The binder covers a mostly hydrophobic surface on a bacterial polymerase nucleotidyl transferase domain-containing protein: a helix rich in aromatic residues, a neighbouring strand and nearby loops, with charged side chains among them.

Target sequence: MIMLIEKNKTHLEELCKKYHVQKLELFGSAVTNNFDPANSDLDFLVQFQPLNQGELFAFYFDFLNDLRSLFGLKIDLITLESVNNPHLKIAIAPQRKTLYAA

The binder is a 124-residue nanobody that reaches this surface with its framework and its variable loops, CDR1, CDR2 and CDR3.

Starting design: QVKLEESGGGLVQAGGSLRLSCAASERISRNYYDAWFRQAPGAEREFVAVISWSGGDTYYADSVKGRFTISRDNAKVTVYLQMNNLKREDTAVYFCAVLIPKAYTGIFKFKEYWGQGTQVTVSS

Modelled complex:
Amino acid sequence: MIMLIEKNKTHLEELCKKYHVQKLELFGSAVTNNFDPANSDLDFLVQFQPLNQGELFAFYFDFLNDLRSLFGLKIDLITLESVNNPHLKIAIAPQRKTLYAA
Amino acid sequence: QVKLEESGGGLVQAGGSLRLSCAASERISRNYYDAWFRQAPGAEREFVAVISWSGGDTYYADSVKGRFTISRDNAKVTVYLQMNNLKREDTAVYFCAVLIPKAYTGIFKFKEYWGQGTQVTVSS
């Protein structure tokens, strides 16, 4: 799983810059060694740099579609409603790997 | 299961207009968004326009601002995209979408329903 991410790291970083991503994290089966390429989604948690609501909507879906194209897998892309609440982050996905930080 | 069907695409000369329609198979009784996306040959699908369920909030991609207008007819359960002053770069398959927010504590994502797409071709 990590090899697929590392193989595409440069392109992933370009997408993160293109869509003003502040932080991108991998979680779920790809991190926990339970990944099955035939049946598993790639699970990303994204935090964008400050955007108005319309910009957030556009960048979220354009990033999601580009991730689908980059990896050729089902992508579950989740954004935090409140990035300053650490209890919410821990409750959602305690096993996370940072892939990009601006 | 929401089913979406686009219509109104076709061939039009640059500077011309088209109106796309997207009919939903059933009314959604909760907060959601209607949106249009497009995909040009060899490119990734990109956002075009979105309207909130109340019809009061709209947002457009910079490339279409001032030329495209999204609207909704609640009686017909139909969303429209009015496309004016069309340019060659607007050539794409246009997809309508219904996007229903799903919020868990502190996270945010969408349930997505997509139409099959309608071709818009803008000739010089």
């Amino acid at each position: 799983m990590i090899m697929l991410i590392e193989k595409n790291k440069t392109h992933l970083e370009e997408l993160c810059k293109k869509y003003h991503v502040q932080k991108l994290e991998l979680f779920g089966s790809a991190v926990t060694n339970n990944f099955d390429p035939a049946n598993s989604d790639l699970d990303f948690l994204v935090q964008f740099q400050p955007l108005n609501q319309g910009e957030l909507f556009a960048f979220y879906f354009d990033f999601l579609n580009d991730l689908r194209s980059l990896f050729g897998l089902k992508i579950d892309l989740i954004t935090l409603e409140s990035v300053n609440n650490p209890h919410l982050k821990i409750a959602i996905a305690p096993q996370r790997k940072t892939l990009y930080a601006a | 299961q929401v089913k979406l069907e686009e219509s109104g695409g076709g061939l039009v000369q640059a500077g011309g207009s088209l109106r796309l329609s997207c009919a939903a198979s059933e009314r959604i009784s909760r907060n959601y968004y209607d949106a249009w996306f497009r995909q040009a040959p060899g490119a990734e699908r990109e956002f075009v326009a979105v309207i909130s369920w109340s019809g009061g909030d709209t947002y457009y991609a910079d490339s279409v601002k001032g030329r495209f207008t999204i609207s909704r007819d609640n009686a017909k359960v139909t969303v429209y995209l009015q496309m004016n002053n069309l340019k060659r770069e607007d050539t794409a398959v246009y997809f309508c979408a219904v996007l229903i927010p799903k919020a868990y504590t502190g996270i945010f994502k969408f349930k997505e329903y997509w139409g099959q797409g309608t071709q818009v071709t803008v000739s010089s």

Residues are numbered sequentially along each chain, not by an antibody scheme. Every structure and binding effect here is computed, with nothing measured. Each round mutates the running best, which at first is the starting design.

## Round 1: W53G and I107L

Q: What do W53G and I107L do to the interaction with the target?

A: They are predicted to tighten it, and both enter the running best. In CDR3, Ile107 rests against the target's Ile78 and Ile92, whereas leucine keeps Ile78 and meets Leu80 and Leu88 instead. Its different branching may suit this hydrophobic patch. Position 53 in CDR2 makes no lasting contact before or after, but since the mutations come together, neither can take sole credit.

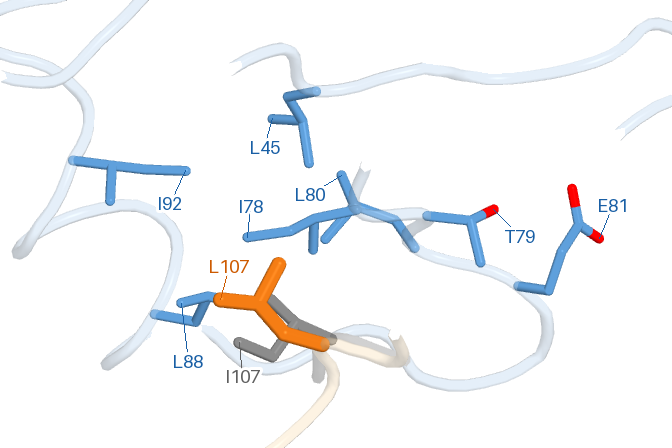
I107L near the target's Ile78, Leu80, Leu88 and Ile92, with the old side chain gray, the new one orange and target residues blue. In every panel, a dashed line is a polar contact in that particular model; the description keeps to bonds found in a majority of the models.

## Round 2: F110W

Q: Is F110W good or bad news for binding?

A: Bad news: predicted binding suffers, and the running best stands. Like Phe110 in CDR3, tryptophan lies against the target's Phe57, Tyr60 and Phe61. Elsewhere, the binder's Tyr59 loses the target's Ala58, and its Leu107 loses the target's Leu88. The larger ring may nudge the binder out of place.

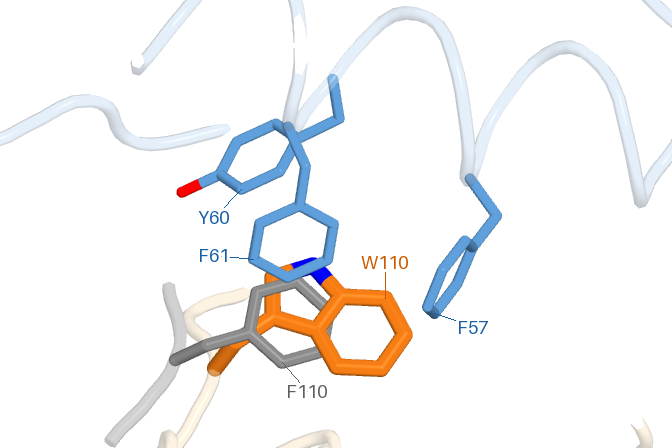
F110W beside the target's Phe57, Tyr60 and Phe61.

## Round 3: Y104W and T105G

Q: What is the likely effect of Y104W with T105G?

A: A large gain in predicted binding, so both are carried forward. In CDR3, Tyr104 only grazes the target's Leu88, while tryptophan settles against Ile78 and Ile92. Binder Thr105 brushes the target's Asn85 and Leu88, and glycine brushes just Leu88, which binder Leu107 now leaves. The broader ring plausibly buries more hydrophobic surface while glycine lets the loop adjust, though their contributions cannot be separated.

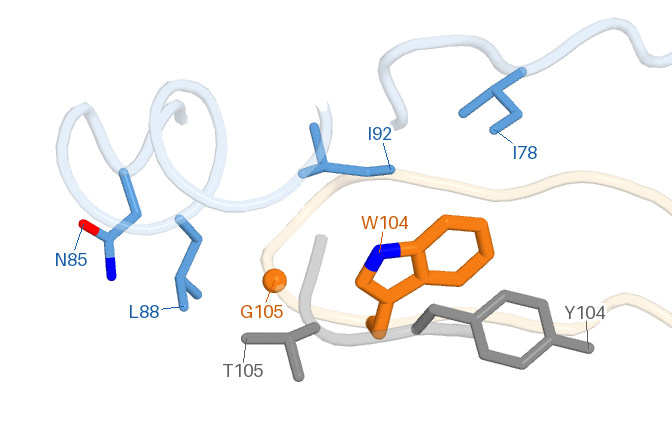
Y104W and T105G with the target's Ile78, Asn85, Leu88 and Ile92.

## Round 4: F108K and E112K

Q: Which label fits F108K with E112K: beneficial, detrimental or neutral?

A: Strongly detrimental, by prediction, and both are dropped. In CDR3, Phe108 covers the target's Leu56, Thr79, Leu80 and Glu81, while binder Glu112 touches the target's Phe61 and forms a salt bridge with Arg68. The variant cannot be placed reliably. Losing the ring and bringing a positive charge near Arg68 are both plausible causes.

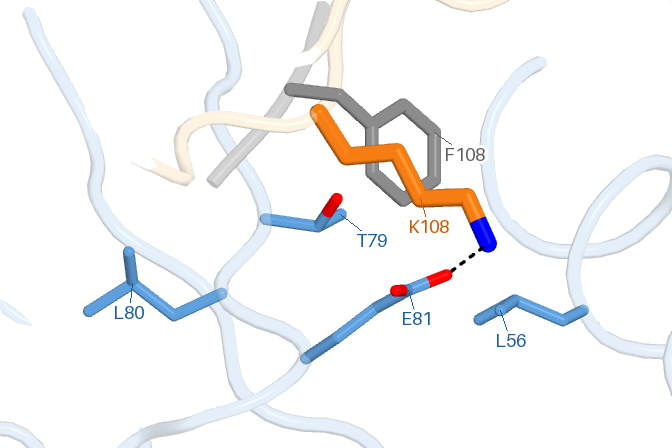
F108K with the target's Leu56, Thr79, Leu80 and Glu81.

## Round 5: F110D

Q: Does F110D hurt or help binding?

A: It hurts modelled binding badly and is discarded. No trustworthy bound arrangement emerges. Aspartate would put a small, charged group where Phe110 meets the target's aromatic cluster, probably sacrificing ring packing and shedding water with no charged partner to compensate.

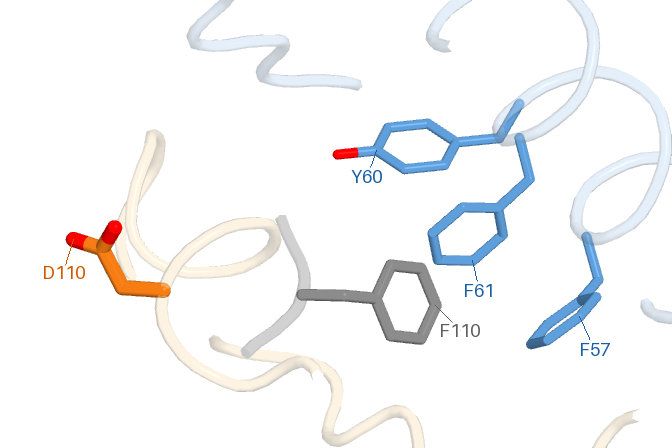
F110D laid onto the earlier design's pose, beside the target's Phe57, Tyr60 and Phe61.

## Round 6: K109R and E112H

Q: What happens to the interaction with K109R and E112H?

A: It is predicted to loosen greatly, so neither is kept. These CDR3 mutations alter the salt bridges from Lys109 to the target's Asp76 and from Glu112 to the target's Arg68. Arginine preserves the positive charge, whereas histidine gives up the negative one. That makes E112H a natural suspect, but the variant's placement is uncertain and either could be responsible.

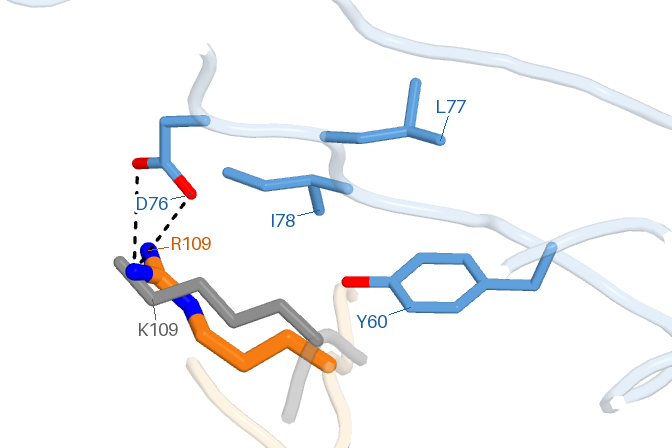
K109R near the target's Tyr60, Asp76, Leu77 and Ile78.

## Round 7: F108P and F110W

Q: Are F108P and F110W good or bad news together?

A: Very bad news for predicted binding, and the pair is set aside. The variant has no dependable binding geometry. Proline removes both Phe108's ring and its backbone NH, at a position that hydrogen-bonds to the backbone of the target's Thr79. This probably compounds the cost of tryptophan at the aromatic cluster, seen in round 2.

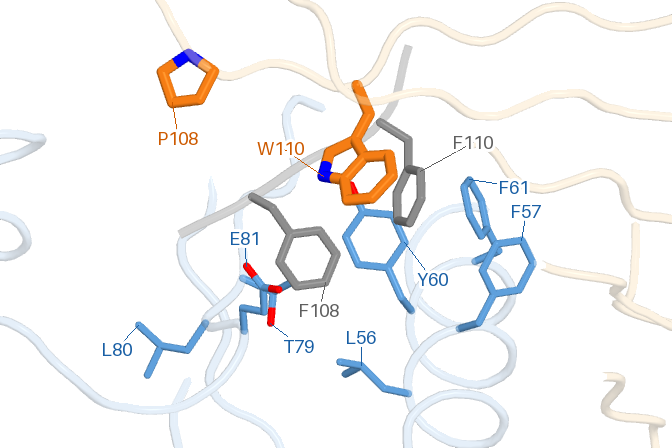
F108P and F110W laid onto the earlier design's pose, near the target's Leu56, Phe57, Tyr60, Phe61 and Thr79.

## Round 8: F108N

Q: What is F108N likely to do?

A: Expect a large loss in binding, so Phe108 stays. Asparagine keeps the backbone hydrogen bond to the target's Thr79 but loses the packing against Leu56, Thr79, Leu80 and Glu81. Backbone pairing apparently needs the support of a side chain that covers this surface.

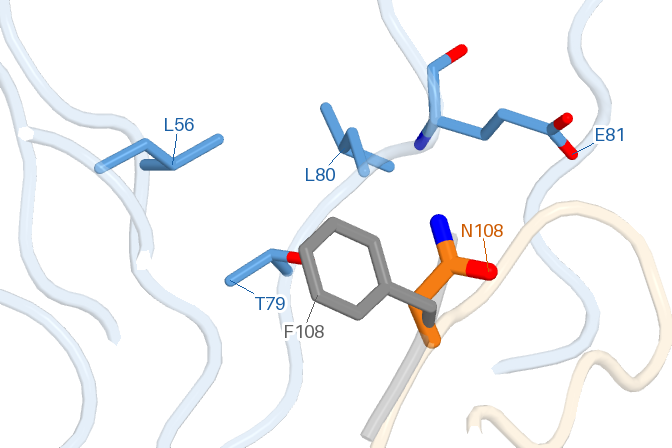
F108N beside the target's Leu56, Thr79, Leu80 and Glu81.

## Round 9: L99F and G106L

Q: Is L99F with G106L beneficial, detrimental or neutral?

A: Highly detrimental in the prediction, and neither CDR3 mutation is retained. Phe99 touches the target's Phe57 and Phe61, as leucine does. Leu106 preserves glycine's backbone hydrogen bond to the target's Glu81 and adds packing against Asn85 and Leu88. The binder's Tyr33 and Phe37 also gain contact with the target's Gln53 and Phe57, respectively. These added contacts do not explain the loss.

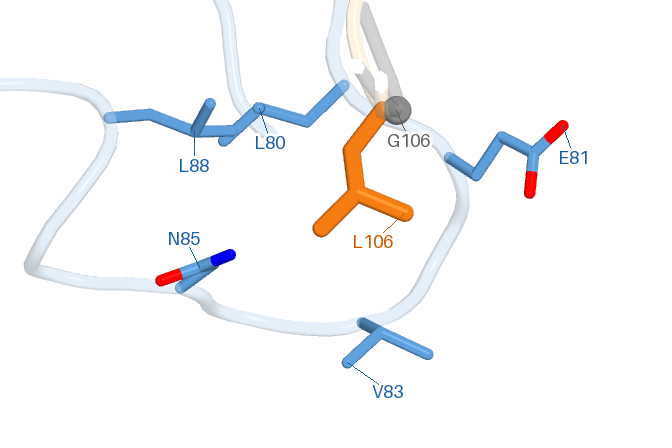
G106L near the target's Glu81, Asn85 and Leu88.

## Round 10: E112F

Q: Does E112F help or hurt the binder's hold?

A: It sharply hurts the predicted hold, so Glu112 remains. Phenylalanine lies against the target's Tyr60 and Phe61, and binder Trp114 also reaches Phe61, but the salt bridge to the target's Arg68 disappears. The binder's Ala35 and Phe47 leave the target's Phe57, and Phe47 loses its backbone hydrogen bond to the target's Asp62. Extra aromatic packing seems a poor exchange for these interactions.

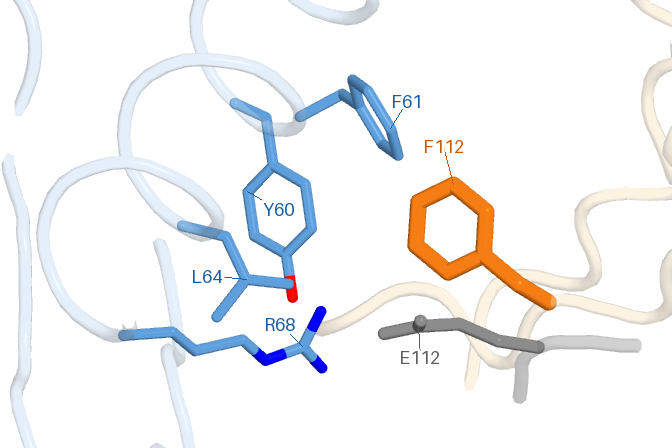
E112F with the target's Tyr60, Phe61, Leu64 and Arg68.

## Round 11: L99E and W104Y

Q: What do L99E and W104Y do to the interaction?

A: They loosen the modelled interaction severely and are dropped. With no reliable structure for the variant, only the old contacts offer clues. Glutamate would bring charge to where Leu99 meets the target's Phe57 and Phe61, and tyrosine may forfeit Trp104's reach to the target's Ile78 and Ile92.

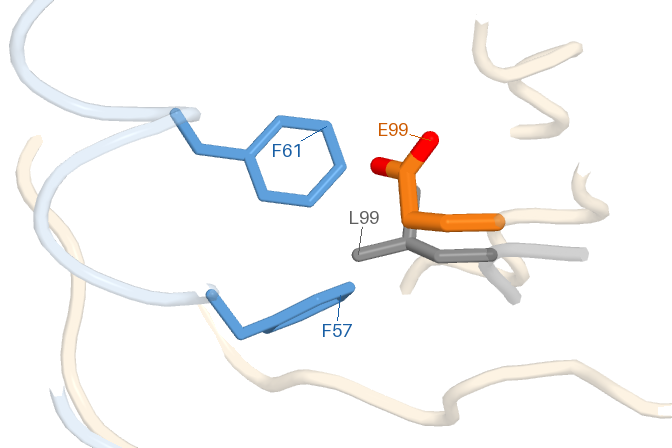
L99E beside the target's Phe57 and Phe61.

## Round 12: V50I and L99R

Q: Is V50I with L99R good or bad news?

A: Bad news: computed binding falls steeply, and the running best is unchanged. Val50 in CDR2 and Leu99 in CDR3 both touch the target's Phe57, but the variant finds no convincing placement. Adding a methyl group is a modest change, so the long, charged arginine facing a hydrophobic surface seems the likelier cause.

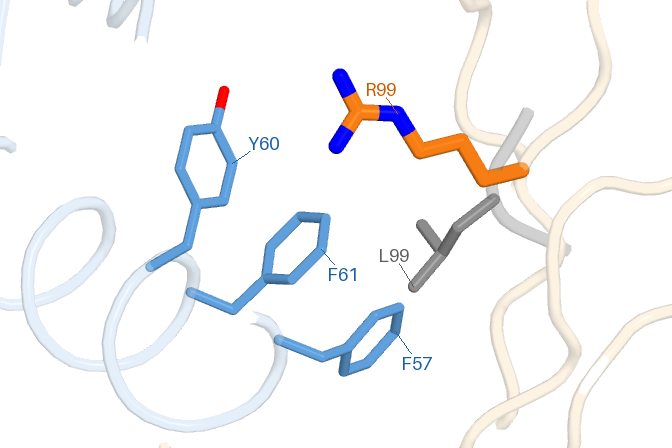
L99R laid onto the earlier design's pose, near the target's Phe57, Tyr60 and Phe61.

## Round 13: V50I

Q: What is the likely effect of V50I alone?

A: No real change is predicted, and valine stays. Isoleucine likewise touches the target's Phe57. Binder Tyr59 trades the target's Glu55 for Gln53 and Phe57, while binder Tyr33 loses its hydrogen bond to Gln53 and binder Ala35 leaves Phe57. These shifts appear to balance, which points further toward arginine as the problem in round 12.

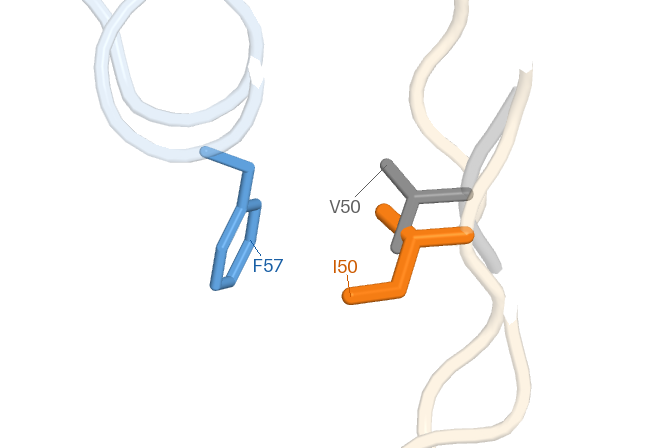
V50I beside the target's Phe57.

## Round 14: F108S

Q: Which label suits F108S: beneficial, detrimental or neutral?

A: Detrimental to predicted binding, so it is not adopted. Serine keeps the backbone pairing with the target's Thr79 and adds hydrogen bonding to that residue, but the ring's packing is gone. The added bonding may explain why serine costs less than asparagine.

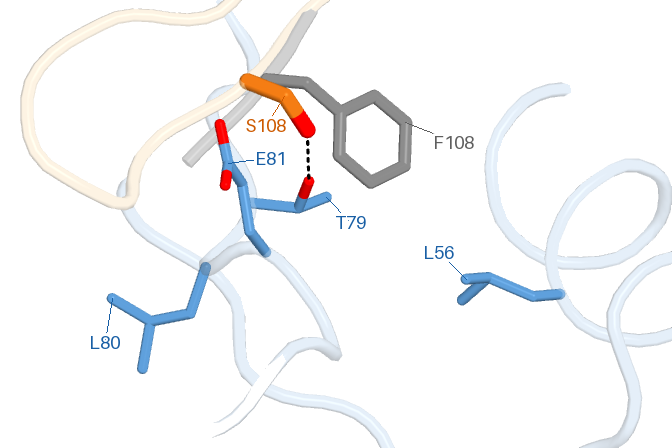
F108S with the target's Leu56, Thr79, Leu80 and Glu81.

## Round 15: L99S and G106R

Q: Do L99S and G106R hurt or help binding?

A: They are predicted to hurt it greatly, and both are discarded. How the variant would sit is unclear. Serine offers little to the target's Phe57 and Phe61 compared with Leu99, and arginine may crowd the spot where Gly106 pairs with the backbone of the target's Glu81.

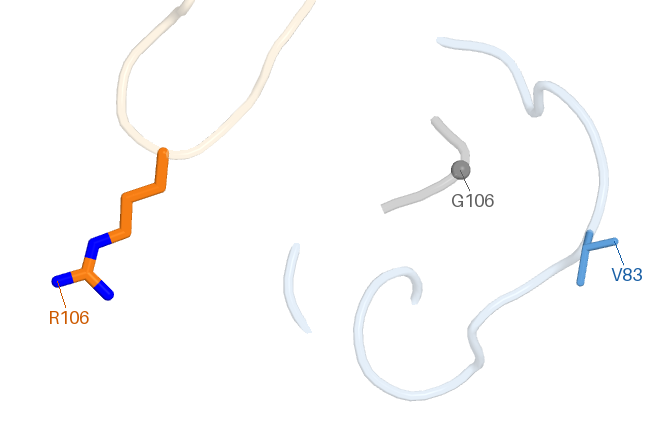
G106R laid onto the earlier design's pose, near the target's Val83.

## Round 16: A35F and F108Y

Q: How do A35F and F108Y affect the interaction?

A: They loosen it drastically in the prediction, so neither is kept. No bound structure is credible. Ala35 in CDR1 already touches the target's Phe57, so phenylalanine may not fit there. Tyrosine at 108 retains a ring but adds a hydroxyl that the surface around the target's Leu56 and Leu80 may not accommodate. The blame cannot be divided.

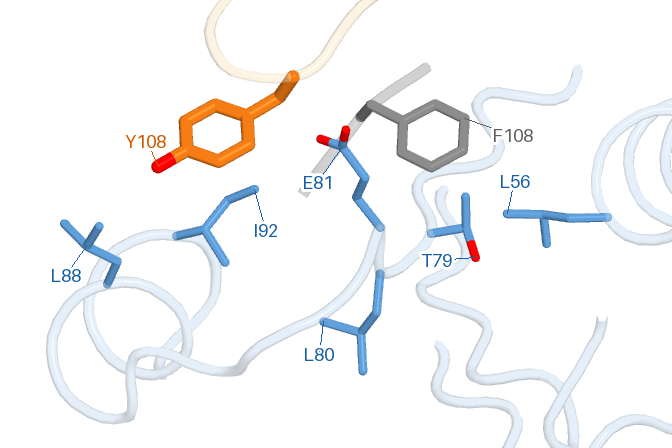
F108Y near the target's Leu56, Thr79, Leu80 and Glu81.

## Round 17: P101K

Q: Is P101K good or bad news for binding?

A: Good news: predicted binding rises, and the mutation joins the running best. Pro101 in CDR3 has no persistent target contact, whereas lysine forms a salt bridge with the target's Glu81. Binder Leu107 gains the target's Ala91, and the binder's Tyr33, Ala35 and Tyr59 change contacts as in round 13. Since those changes bring no net benefit there, the new charge pair is the likelier explanation.

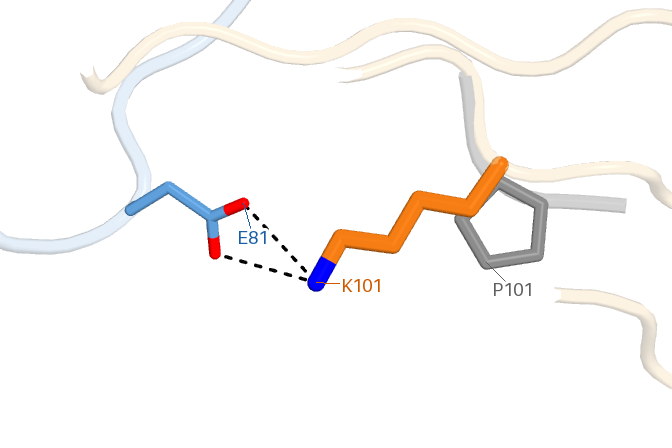
P101K beside the target's Glu81.

## Round 18: K101H

Q: What is the likely effect of K101H?

A: A loss in predicted binding, so lysine stays. Histidine only skims the target's Glu81, without a salt bridge. Binder Leu99 gains the target's Phe57, but the binder's Glu44, Tyr59 and Leu107 lose packing against the target's Ser69, Phe57 and Ala91, respectively. Shorter and mostly uncharged, histidine seems a poor partner for glutamate.

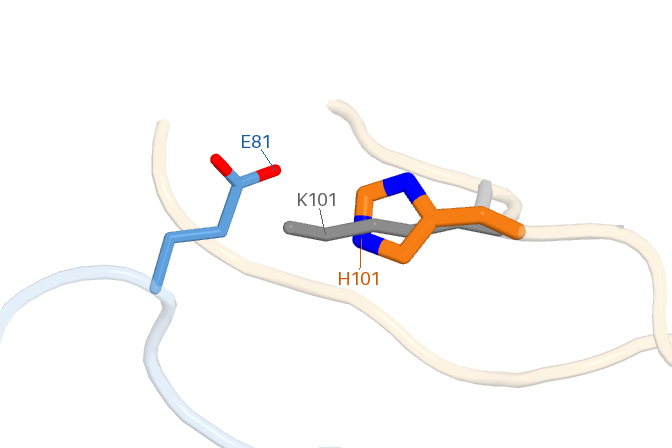
K101H beside the target's Glu81.

## What this target wants

The overall best is the design from round 17, carrying W53G, P101K, Y104W, T105G and I107L. It is predicted to bind far better than the starting design, with moderate confidence in the modelled interface.

Final design: QVKLEESGGGLVQAGGSLRLSCAASERISRNYYDAWFRQAPGAEREFVAVISGSGGDTYYADSVKGRFTISRDNAKVTVYLQMNNLKREDTAVYFCAVLIKKAWGGLFKFKEYWGQGTQVTVSS

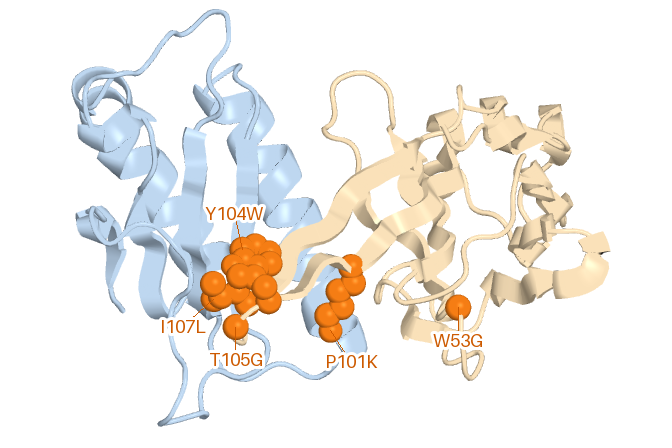
The whole final complex, with the target pale blue, the binder pale orange and side chains that differ from the start as orange spheres.

The predictions favor hydrophobic side chains of matched size around the target's Phe57, Tyr60 and Phe61. The binder supplies Phe110, supported by Tyr33, Phe37, Phe47, Val50, Tyr59 and Leu99. Position 110 prefers phenylalanine to tryptophan or aspartate, while position 50 accepts valine or isoleucine.

Along the target's strand and adjoining loops, they favor backbone hydrogen bonds from the binder's Gly106 and Phe108, with the Phe108 ring covering the surface alongside. Binder Trp104 and Leu107 provide hydrophobic bulk around the target's Ile78, though each is introduced with a glycine mutation that may share the credit. They also favor complementary charges: binder Lys101, Lys109 and Glu112 opposite the target's Glu81, Asp76 and Arg68, respectively.

The predictions argue against small polar residues at 108 and against giving up the salt bridge at 101 or 112. Replacing Leu99 or enlarging Ala35 or Gly106 also looks risky, although that evidence comes only from paired mutations.